The target is a DUF3194 domain-containing protein from an unclassified Candidatus Bathyarchaeota archaeon, and the sequence used may be just one domain of it. The site spans an exposed β-strand, the strand beside it and the neighbouring helices. The binder is a nanobody, numbered sequentially rather than by an antibody scheme. All structures and binding effects here were computed, and none was measured.

Target sequence: MEGSDVPRITADIMEEICEIAEKSARRFLLSKIPSNRLRDIDFSINVEGDIPLNVEMELKVTLTRTHAREVLSQVNLEELIDEALKRAFTAVESYLRDRRLGYSL

Starting nanobody: QVQLQESGGGLVQAGGSLRLSCAASERLSNFNSVGWFRQGPGKEREFAAAIYWSGGRTYYADSVKGRFTISRDNDKNTVYLQMNSLKPDDTAVYYCAAIDIFSYTPGRRPSFFDYWGQGTQVTVSS

Predicted complex (target, then binder):
Amino acid sequence: MEGSDVPRITADIMEEICEIAEKSARRFLLSKIPSNRLRDIDFSINVEGDIPLNVEMELKVTLTRTHAREVLSQVNLEELIDEALKRAFTAVESYLRDRRLGYSL
Amino acid sequence: QVQLQESGGGLVQAGGSLRLSCAASERLSNFNSVGWFRQGPGKEREFAAAIYWSGGRTYYADSVKGRFTISRDNDKNTVYLQMNSLKPDDTAVYYCAAIDIFSYTPGRRPSFFDYWGQGTQVTVSS
């Protein structure tokens, strides 16, 4: 039986949104902080709705204890996290626009 | 190992006040953030308030803003939650929680907090 009323935002699209957002945030953070100075990057994303689509993102960065003082002397983690999230939202926006999907960020 | 110990919970009539204390086993400068979560009957654990080490910036959930005040005493390694104008809906187990100084997040999900106390019961009767 073929389905003719498939939602615009499928499970596959939601998975792609999550992947794009996480990859964008991680790529930016790693461009600013060498990977051997990071103990963890914990990215959380929630995608709800369909029209409008609501996307929420949160990020926690943990530095290695050995290198934390040096890293904190060179970067502002609050600003880096804000920029990483902004880039992730922009990447998701571009993805949705390219697929002609309605959204609200 | 980091230990957080809450105290000051109890039974109070609506409209009353309580002050919760969270004594840390280490200097507060070892935490990026210290705050309070609460879990009411049949509800999920939710953020209430936090104080950020750098700059002393404070954050409050909308449900407690204007009634609760978070503060700290660095000499005593203690964070306080002053709760005023208490309502029956404020009845919950209140948990002290902290984020390691080597971690940063603007997020307020329980899973982002590294250390947790055992909780103290606050009951507000009508």
């Amino acid at each position: 039986m073929e389905g003719s009323d498939v939602p615009r935002i499928t499970a596959d699209i939601m998975e792609e949104i999550c992947e794009i957002a996480e990859k964008s945030a991680r790529r930016f953070l790693l461009s600013k902080i060498p990977s051997n100075r990071l103990r963890d990057i914990d990215f959380s994303i929630n995608v709800e709705g369909d029209i409008p689509l609501n996307v929420e993102m949160e990020l926690k960065v943990t530095l290695t204890r050995t290198h934390a003082r040096e890293v904190l002397s060179q970067v502002n983690l609050e600003e880096l996290i804000d920029e990483a999230l902004k880039r992730a939202f922009t990447a998701v926006e571009s993805y949705l626009r390219d697929r002609r999907l309605g959204y609200s960020l | 190992q980091v230990q957080l110990q809450e105290s000051g919970g109890g039974l109070v009539q609506a409209g009353g006040s309580l002050r919760l204390s969270c004594a840390a086993s280490e200097r507060l400068s070892n935490f990026n953030s210290v705050g309070w979560f609460r879990q009411g009957p049949g509800k999920e654990r939710e953020f209430a308030a936090a104080i950020y080490w750098s700059g002393g910036r404070t954050y409050y959930a909308d449900s407690v803003k204007g009634r609760f005040t978070i503060s700290r005493d660095n000499d005593k390694n203690t964070v306080y939650l002053q709760m005023n104008s208490l309502k029956p809906d404020d009845t919950a187990v209140y948990y002290c929680a902290a984020i390691d100084i080597f971690s940063y997040t603007p997020g307020r999900r329980p899973s982002f907090f590294d250390y947790w106390g055992q909780g103290t019961q606050v009951t507000v009767s009508s």

In the starting model, the binder's CDR3 loop ran along the target strand from Glu58 to Leu63, forming hydrogen bonds with its backbone. Binder Asp114 made a salt bridge with target Lys60, and binder Arg57, in CDR2, made one with target Glu78. Each round tested a binder mutation against the template, meaning the best design so far.

## Round 1: D100R

Binding to the target, given D100R, was predicted to drop sharply. Asp100 in CDR3 had only grazed target Arg65, but with arginine there the binder could not be placed reliably. Putting a positive charge near Arg65 may have caused repulsion.

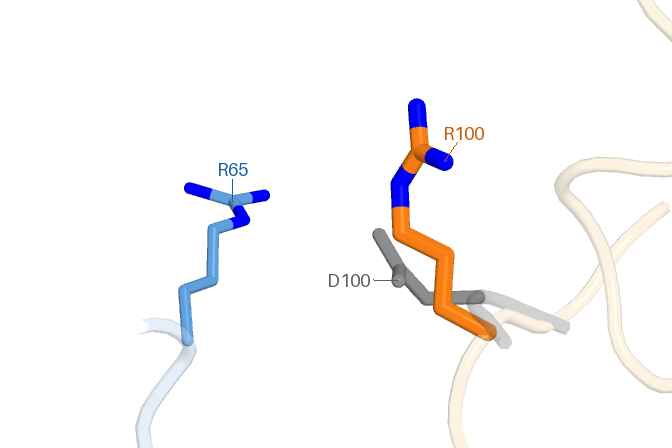
D100R near target Arg65, overlaid on the earlier pose, with the old side chain gray, the new one orange and target residues blue. These views use one predicted model apiece and draw its polar contacts as dashes; a bond that most other predictions lack is treated as absent in the text.

## Round 2: S103I

S103I was a large loss for predicted binding. Ser103 had rested against target Thr62 and hydrogen-bonded to it, whereas the variant had no dependable docking position. Isoleucine lacks the hydroxyl, and its branched bulk may also have crowded the strand.

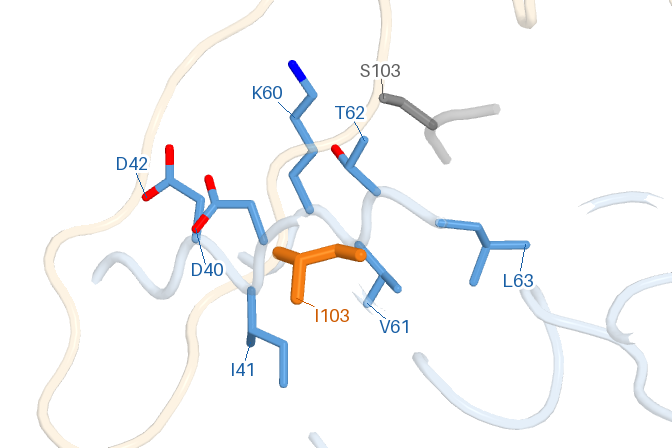
S103I overlaid on the earlier pose, near target Lys60, Val61, Thr62 and Leu63.

## Round 3: G107T

G107T seemed to hurt binding in the model. Gly107 had just brushed target Glu58, while threonine lay against it and added a hydrogen bond. The new contacts do not explain the loss, but the loop may need the backbone freedom of glycine.

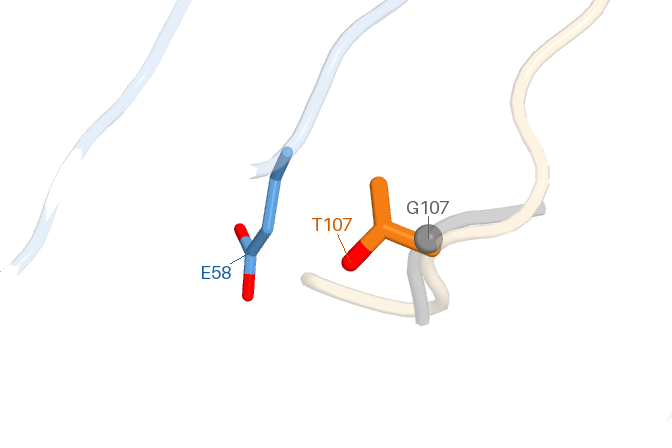
G107T beside target Glu58.

## Round 4: Y52I

The predicted effect of Y52I on binding was neutral. Neither residue at this CDR2 position kept a steady contact with the target, so the ring appeared dispensable. Small contact gains at binder Ser103 and Phe112 brought no clear benefit, and the template was unchanged.

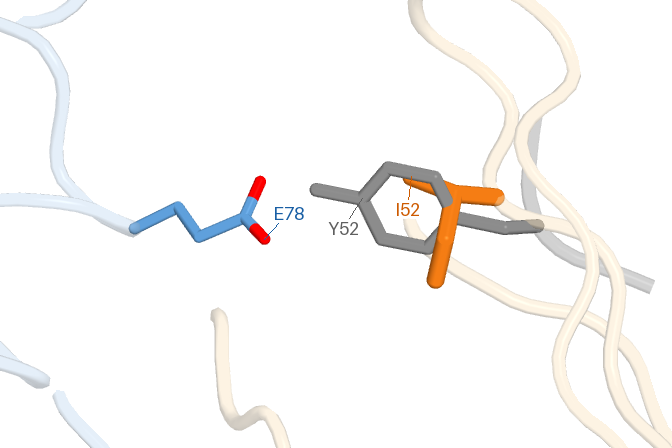
Y52I with target Glu78.

## Round 5: G107L

Taken on its own, G107L appeared to strongly disfavor modelled binding. Glycine's faint contact with target Glu58 gave way to an uncertain placement of the whole binder. As with threonine, a side chain here may have distorted the loop.

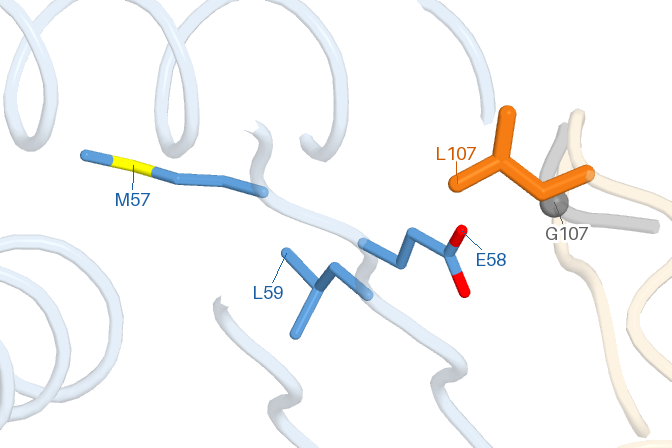
G107L near target Met57, Glu58 and Leu59.

## Round 6: Y52R

With Y52R, predicted binding stayed level. Unlike tyrosine, arginine reached target Glu78, though only just, while binder Arg57 lost its salt bridge to that residue. The extra positive charge offered no net advantage and was not kept.

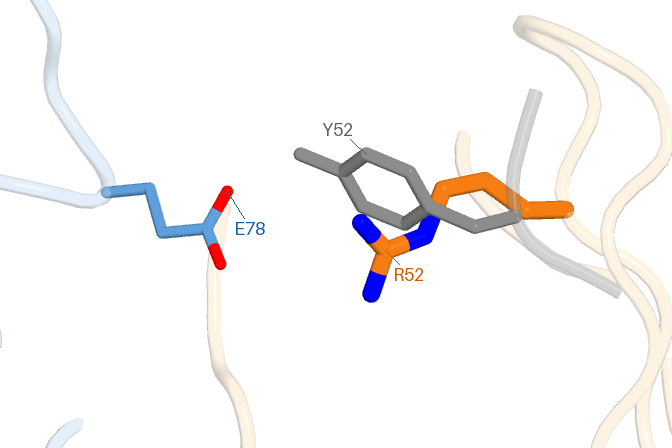
Y52R with target Glu78.

## Round 7: F112I

F112I amounted to a heavy loss for computed binding. Phe112 in CDR3 had covered target Asp42, Glu58 and Lys60, with a backbone hydrogen bond to Lys60. The isoleucine variant found no convincing pose. A flat ring can lie across the carbon-rich stems of charged side chains, which a compact, branched residue probably could not do as well.

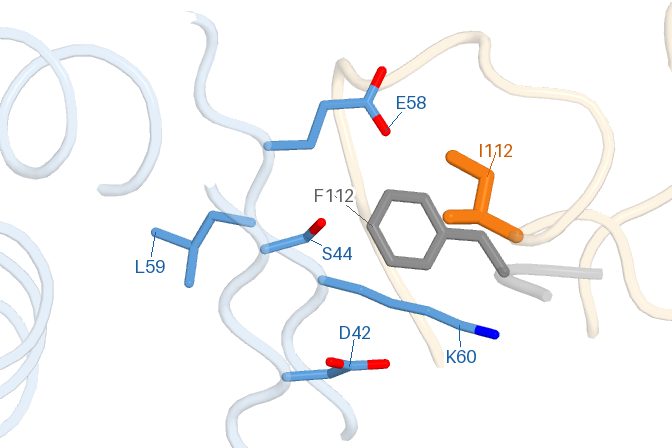
F112I among target Asp42, Ser44, Glu58, Leu59 and Lys60.

## Round 8: F102L

F102L seemed to help modelled binding, and the variant became the template. Leucine preserved the backbone pairing with target Leu63 and the contact with Arg65, but no longer reached Ala68. Nearby, binder Tyr104 exchanged target Glu78 and Ile81 for Leu72, binder Ser103 shifted its packing from target Thr62 to Lys60, and binder Phe112 picked up target Leu59. The smaller hydrophobic side chain may have let the loop settle more comfortably.

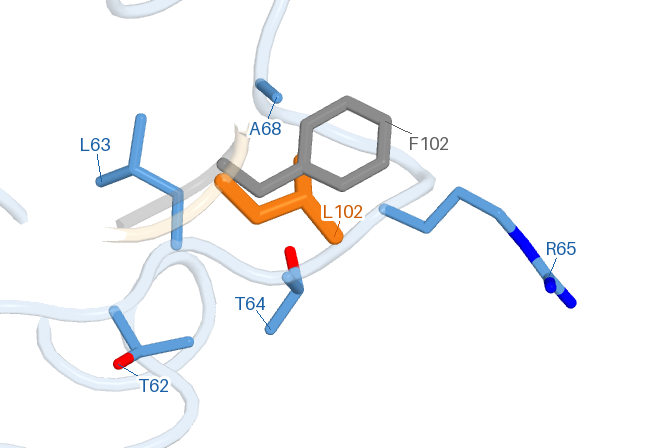
F102L near target Leu63, Arg65 and Ala68.

## Round 9: G107L

The effect of G107L, now on the F102L template, was predicted to be strongly negative. This time leucine lay against target Glu58, which glycine had scarcely reached. The repeated loss, despite closer contact, again suggested a cost to loop shape.

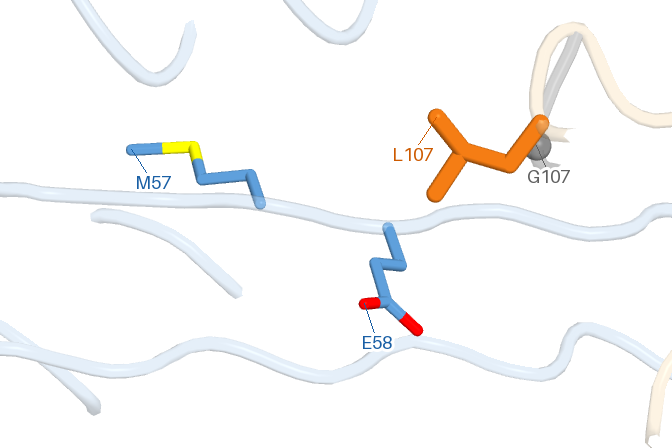
G107L beside target Met57 and Glu58.

## Round 10: P106R

Taken alone, P106R appeared to favor binding in the prediction, and it joined F102L in the template. Pro106 had touched only target Ile81. Arginine kept that contact, extended to Leu85 and formed a salt bridge with Asp82.

Its backbone also paired with target Leu59, replacing the bond from binder Thr105, while binder Arg108 gained a backbone hydrogen bond to target Glu58. Proline has no amide hydrogen to donate, so replacing it plausibly improved the strand pairing.

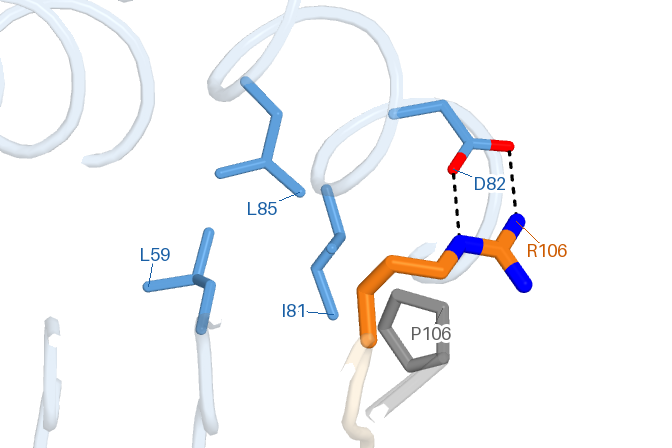
P106R among target Leu59, Ile81, Asp82 and Leu85.

## Round 11: I101E

Given I101E, binding was expected to drop. Ile101 had no steady target contact, and glutamate created a salt bridge with target Arg65. However, binder Arg106 lost its hold on target Leu59 and Leu85, with Thr105 resuming the bond to Leu59. The exposed charge pair apparently did not repay that rearrangement.

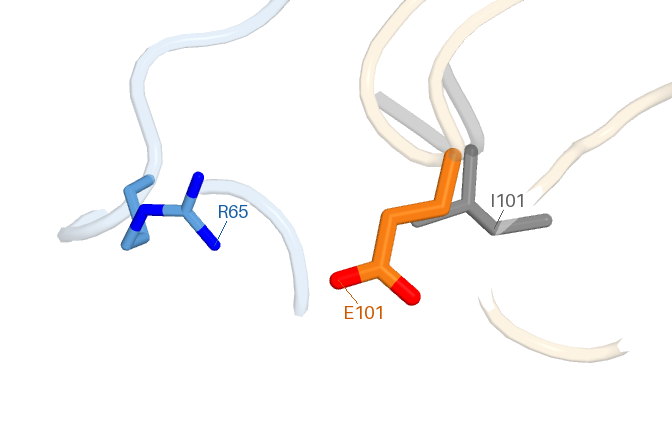
I101E beside target Arg65.

## Round 12: G55S

G55S came out as a loss for predicted binding. Neither glycine nor serine at this CDR2 position held on to the target. The same slip appeared at binder Arg106, away from target Leu59 and Leu85, but the contacts do not show how this mutation would cause it.

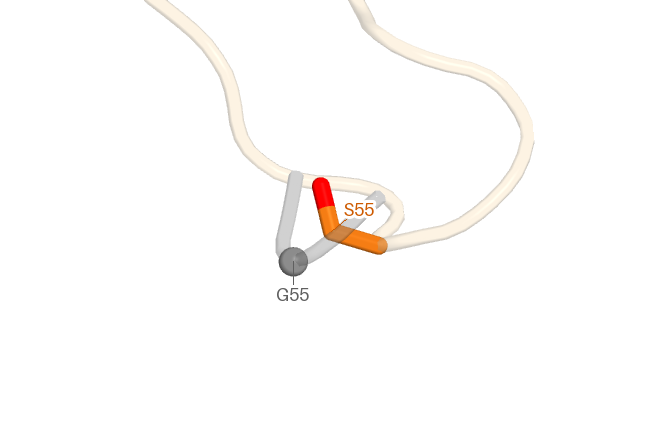
G55S, with no target residue close enough to be drawn.

## Round 13: D100S

D100S seemed to hurt computed binding. In this template Asp100 had no lasting target contact, nor did serine, yet binder Arg106 again let go of target Leu59 and Leu85. Since both arginine and serine fared worse, aspartate may help through loop shape or a longer-range attraction to target Arg65.

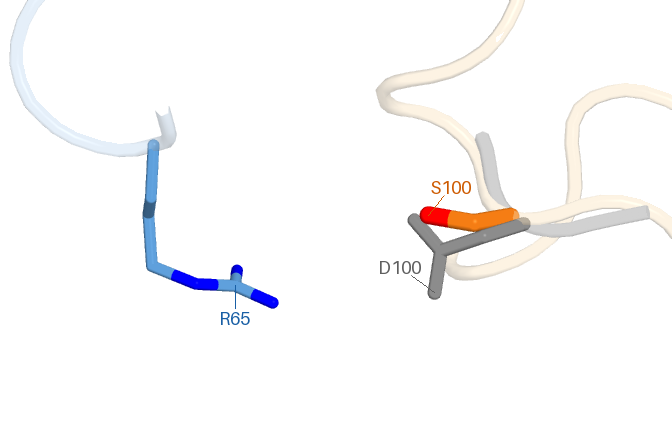
D100S near target Arg65.

## Round 14: F112N

The modelled effect of F112N on binding was negative. Asparagine retained the backbone bond to target Lys60 but gave up the ring's coverage of Asp42, Glu58, Leu59 and Lys60. Binder Arg106 and Arg108 also lost their backbone bonds, despite a new salt bridge from binder Arg109 to target Glu56. Together with F112I, this pointed to a need for the broad aromatic surface.

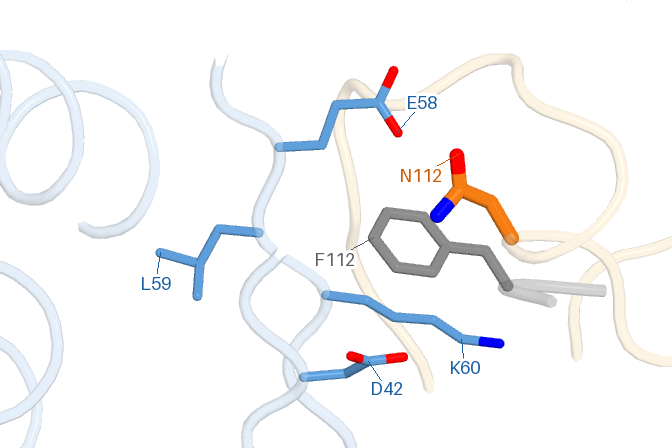
F112N among target Asp42, Glu58, Leu59 and Lys60.

## Round 15: R106Y

By itself, R106Y appeared to be binding-neutral in the model. Tyrosine kept the backbone pairing with target Leu59 and the contact with Leu85, while losing Ile81 and the Asp82 salt bridge. Positive charge therefore seemed optional here, though arginine stayed in the template.

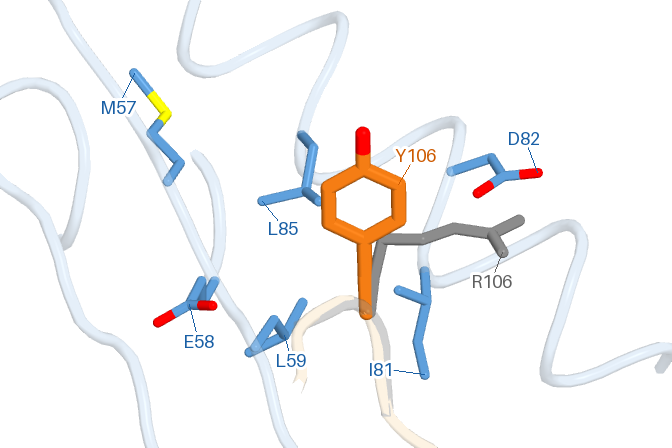
R106Y near target Leu59, Ile81, Asp82 and Leu85.

## Round 16: L102S

With L102S, predicted binding fell. Serine still paired with the backbone of target Leu63 but lost leucine's contact with Arg65, and binder Arg109 no longer lay against target Ser44. Since leucine outperformed both phenylalanine and serine, a medium-sized hydrophobic residue seemed the best fit.

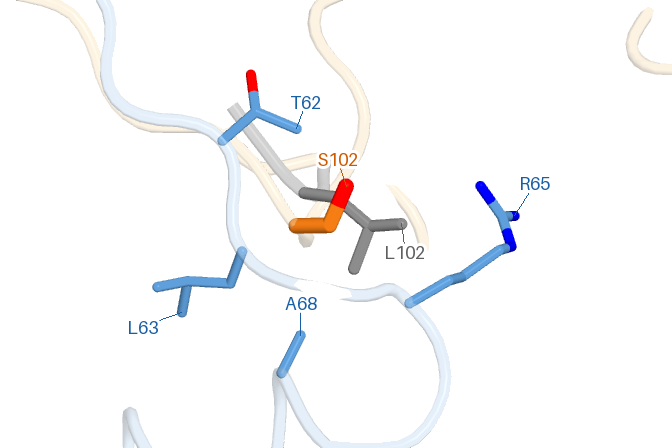
L102S near target Leu63, Arg65 and Ala68.

## Round 17: R106L

R106L was a loss for expected binding. Leucine leaned against target Glu78, Ile81 and Asp82, giving up the salt bridge, the Leu85 contact and the backbone pairing with Leu59. Arginine and tyrosine both had the latter two, and proline neither, so these probably mattered more than charge.

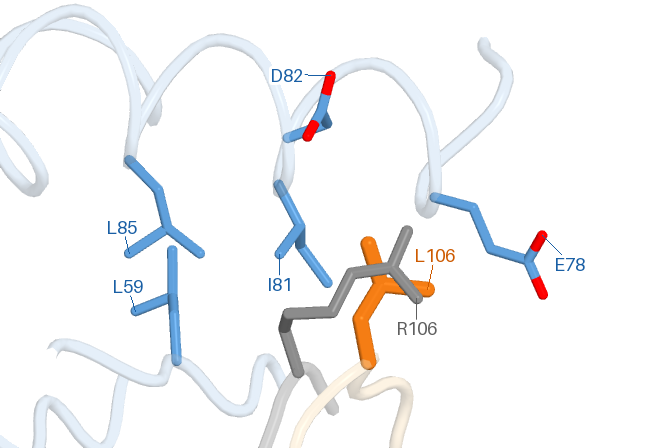
R106L near target Leu59, Glu78, Ile81, Asp82 and Leu85.

## Final design

The best design carried F102L and P106R. It was predicted to bind far better than the starting nanobody, through a confidently modelled interface formed by CDR3.

Final nanobody: QVQLQESGGGLVQAGGSLRLSCAASERLSNFNSVGWFRQGPGKEREFAAAIYWSGGRTYYADSVKGRFTISRDNDKNTVYLQMNSLKPDDTAVYYCAAIDILSYTRGRRPSFFDYWGQGTQVTVSS

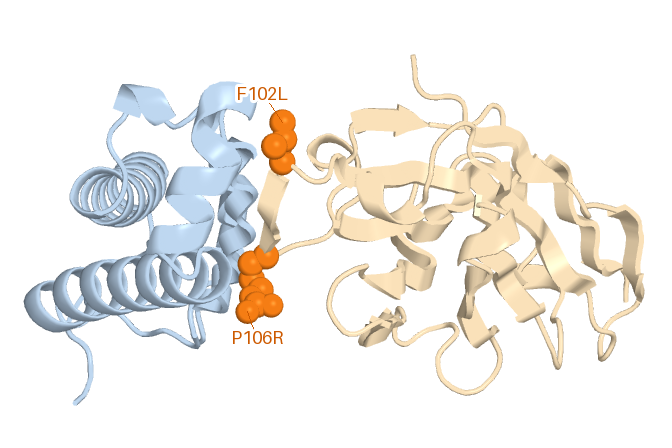
The final complex, with the target pale blue, the binder pale orange and the F102L and P106R side chains as orange spheres.

## What the target wants

The predictions favor a CDR3 that pairs with the target strand, backbone to backbone: binder positions 102, 104 and 106 with target Leu63, Val61 and Leu59, respectively.

On the binder, they favor a medium hydrophobic residue at 102, a small hydroxyl-bearing one at 103, a long side chain such as arginine or tyrosine at 106 that reaches target Leu85, and an aromatic ring at 112. Binder Tyr104 against target Leu72 and Leu77, Arg109 against Ser44 and Glu58, and Asp114 against Lys60 also carried the interface, but were never varied. Position 52 tolerated both replacements.

The models argue against adding a side chain at binder Gly107 or replacing Asp100, and they preferred Gly55 to serine and Ile101 to glutamate. An added hydrogen bond or salt bridge was no guarantee of better predicted binding, especially when the strand pairing shifted with it.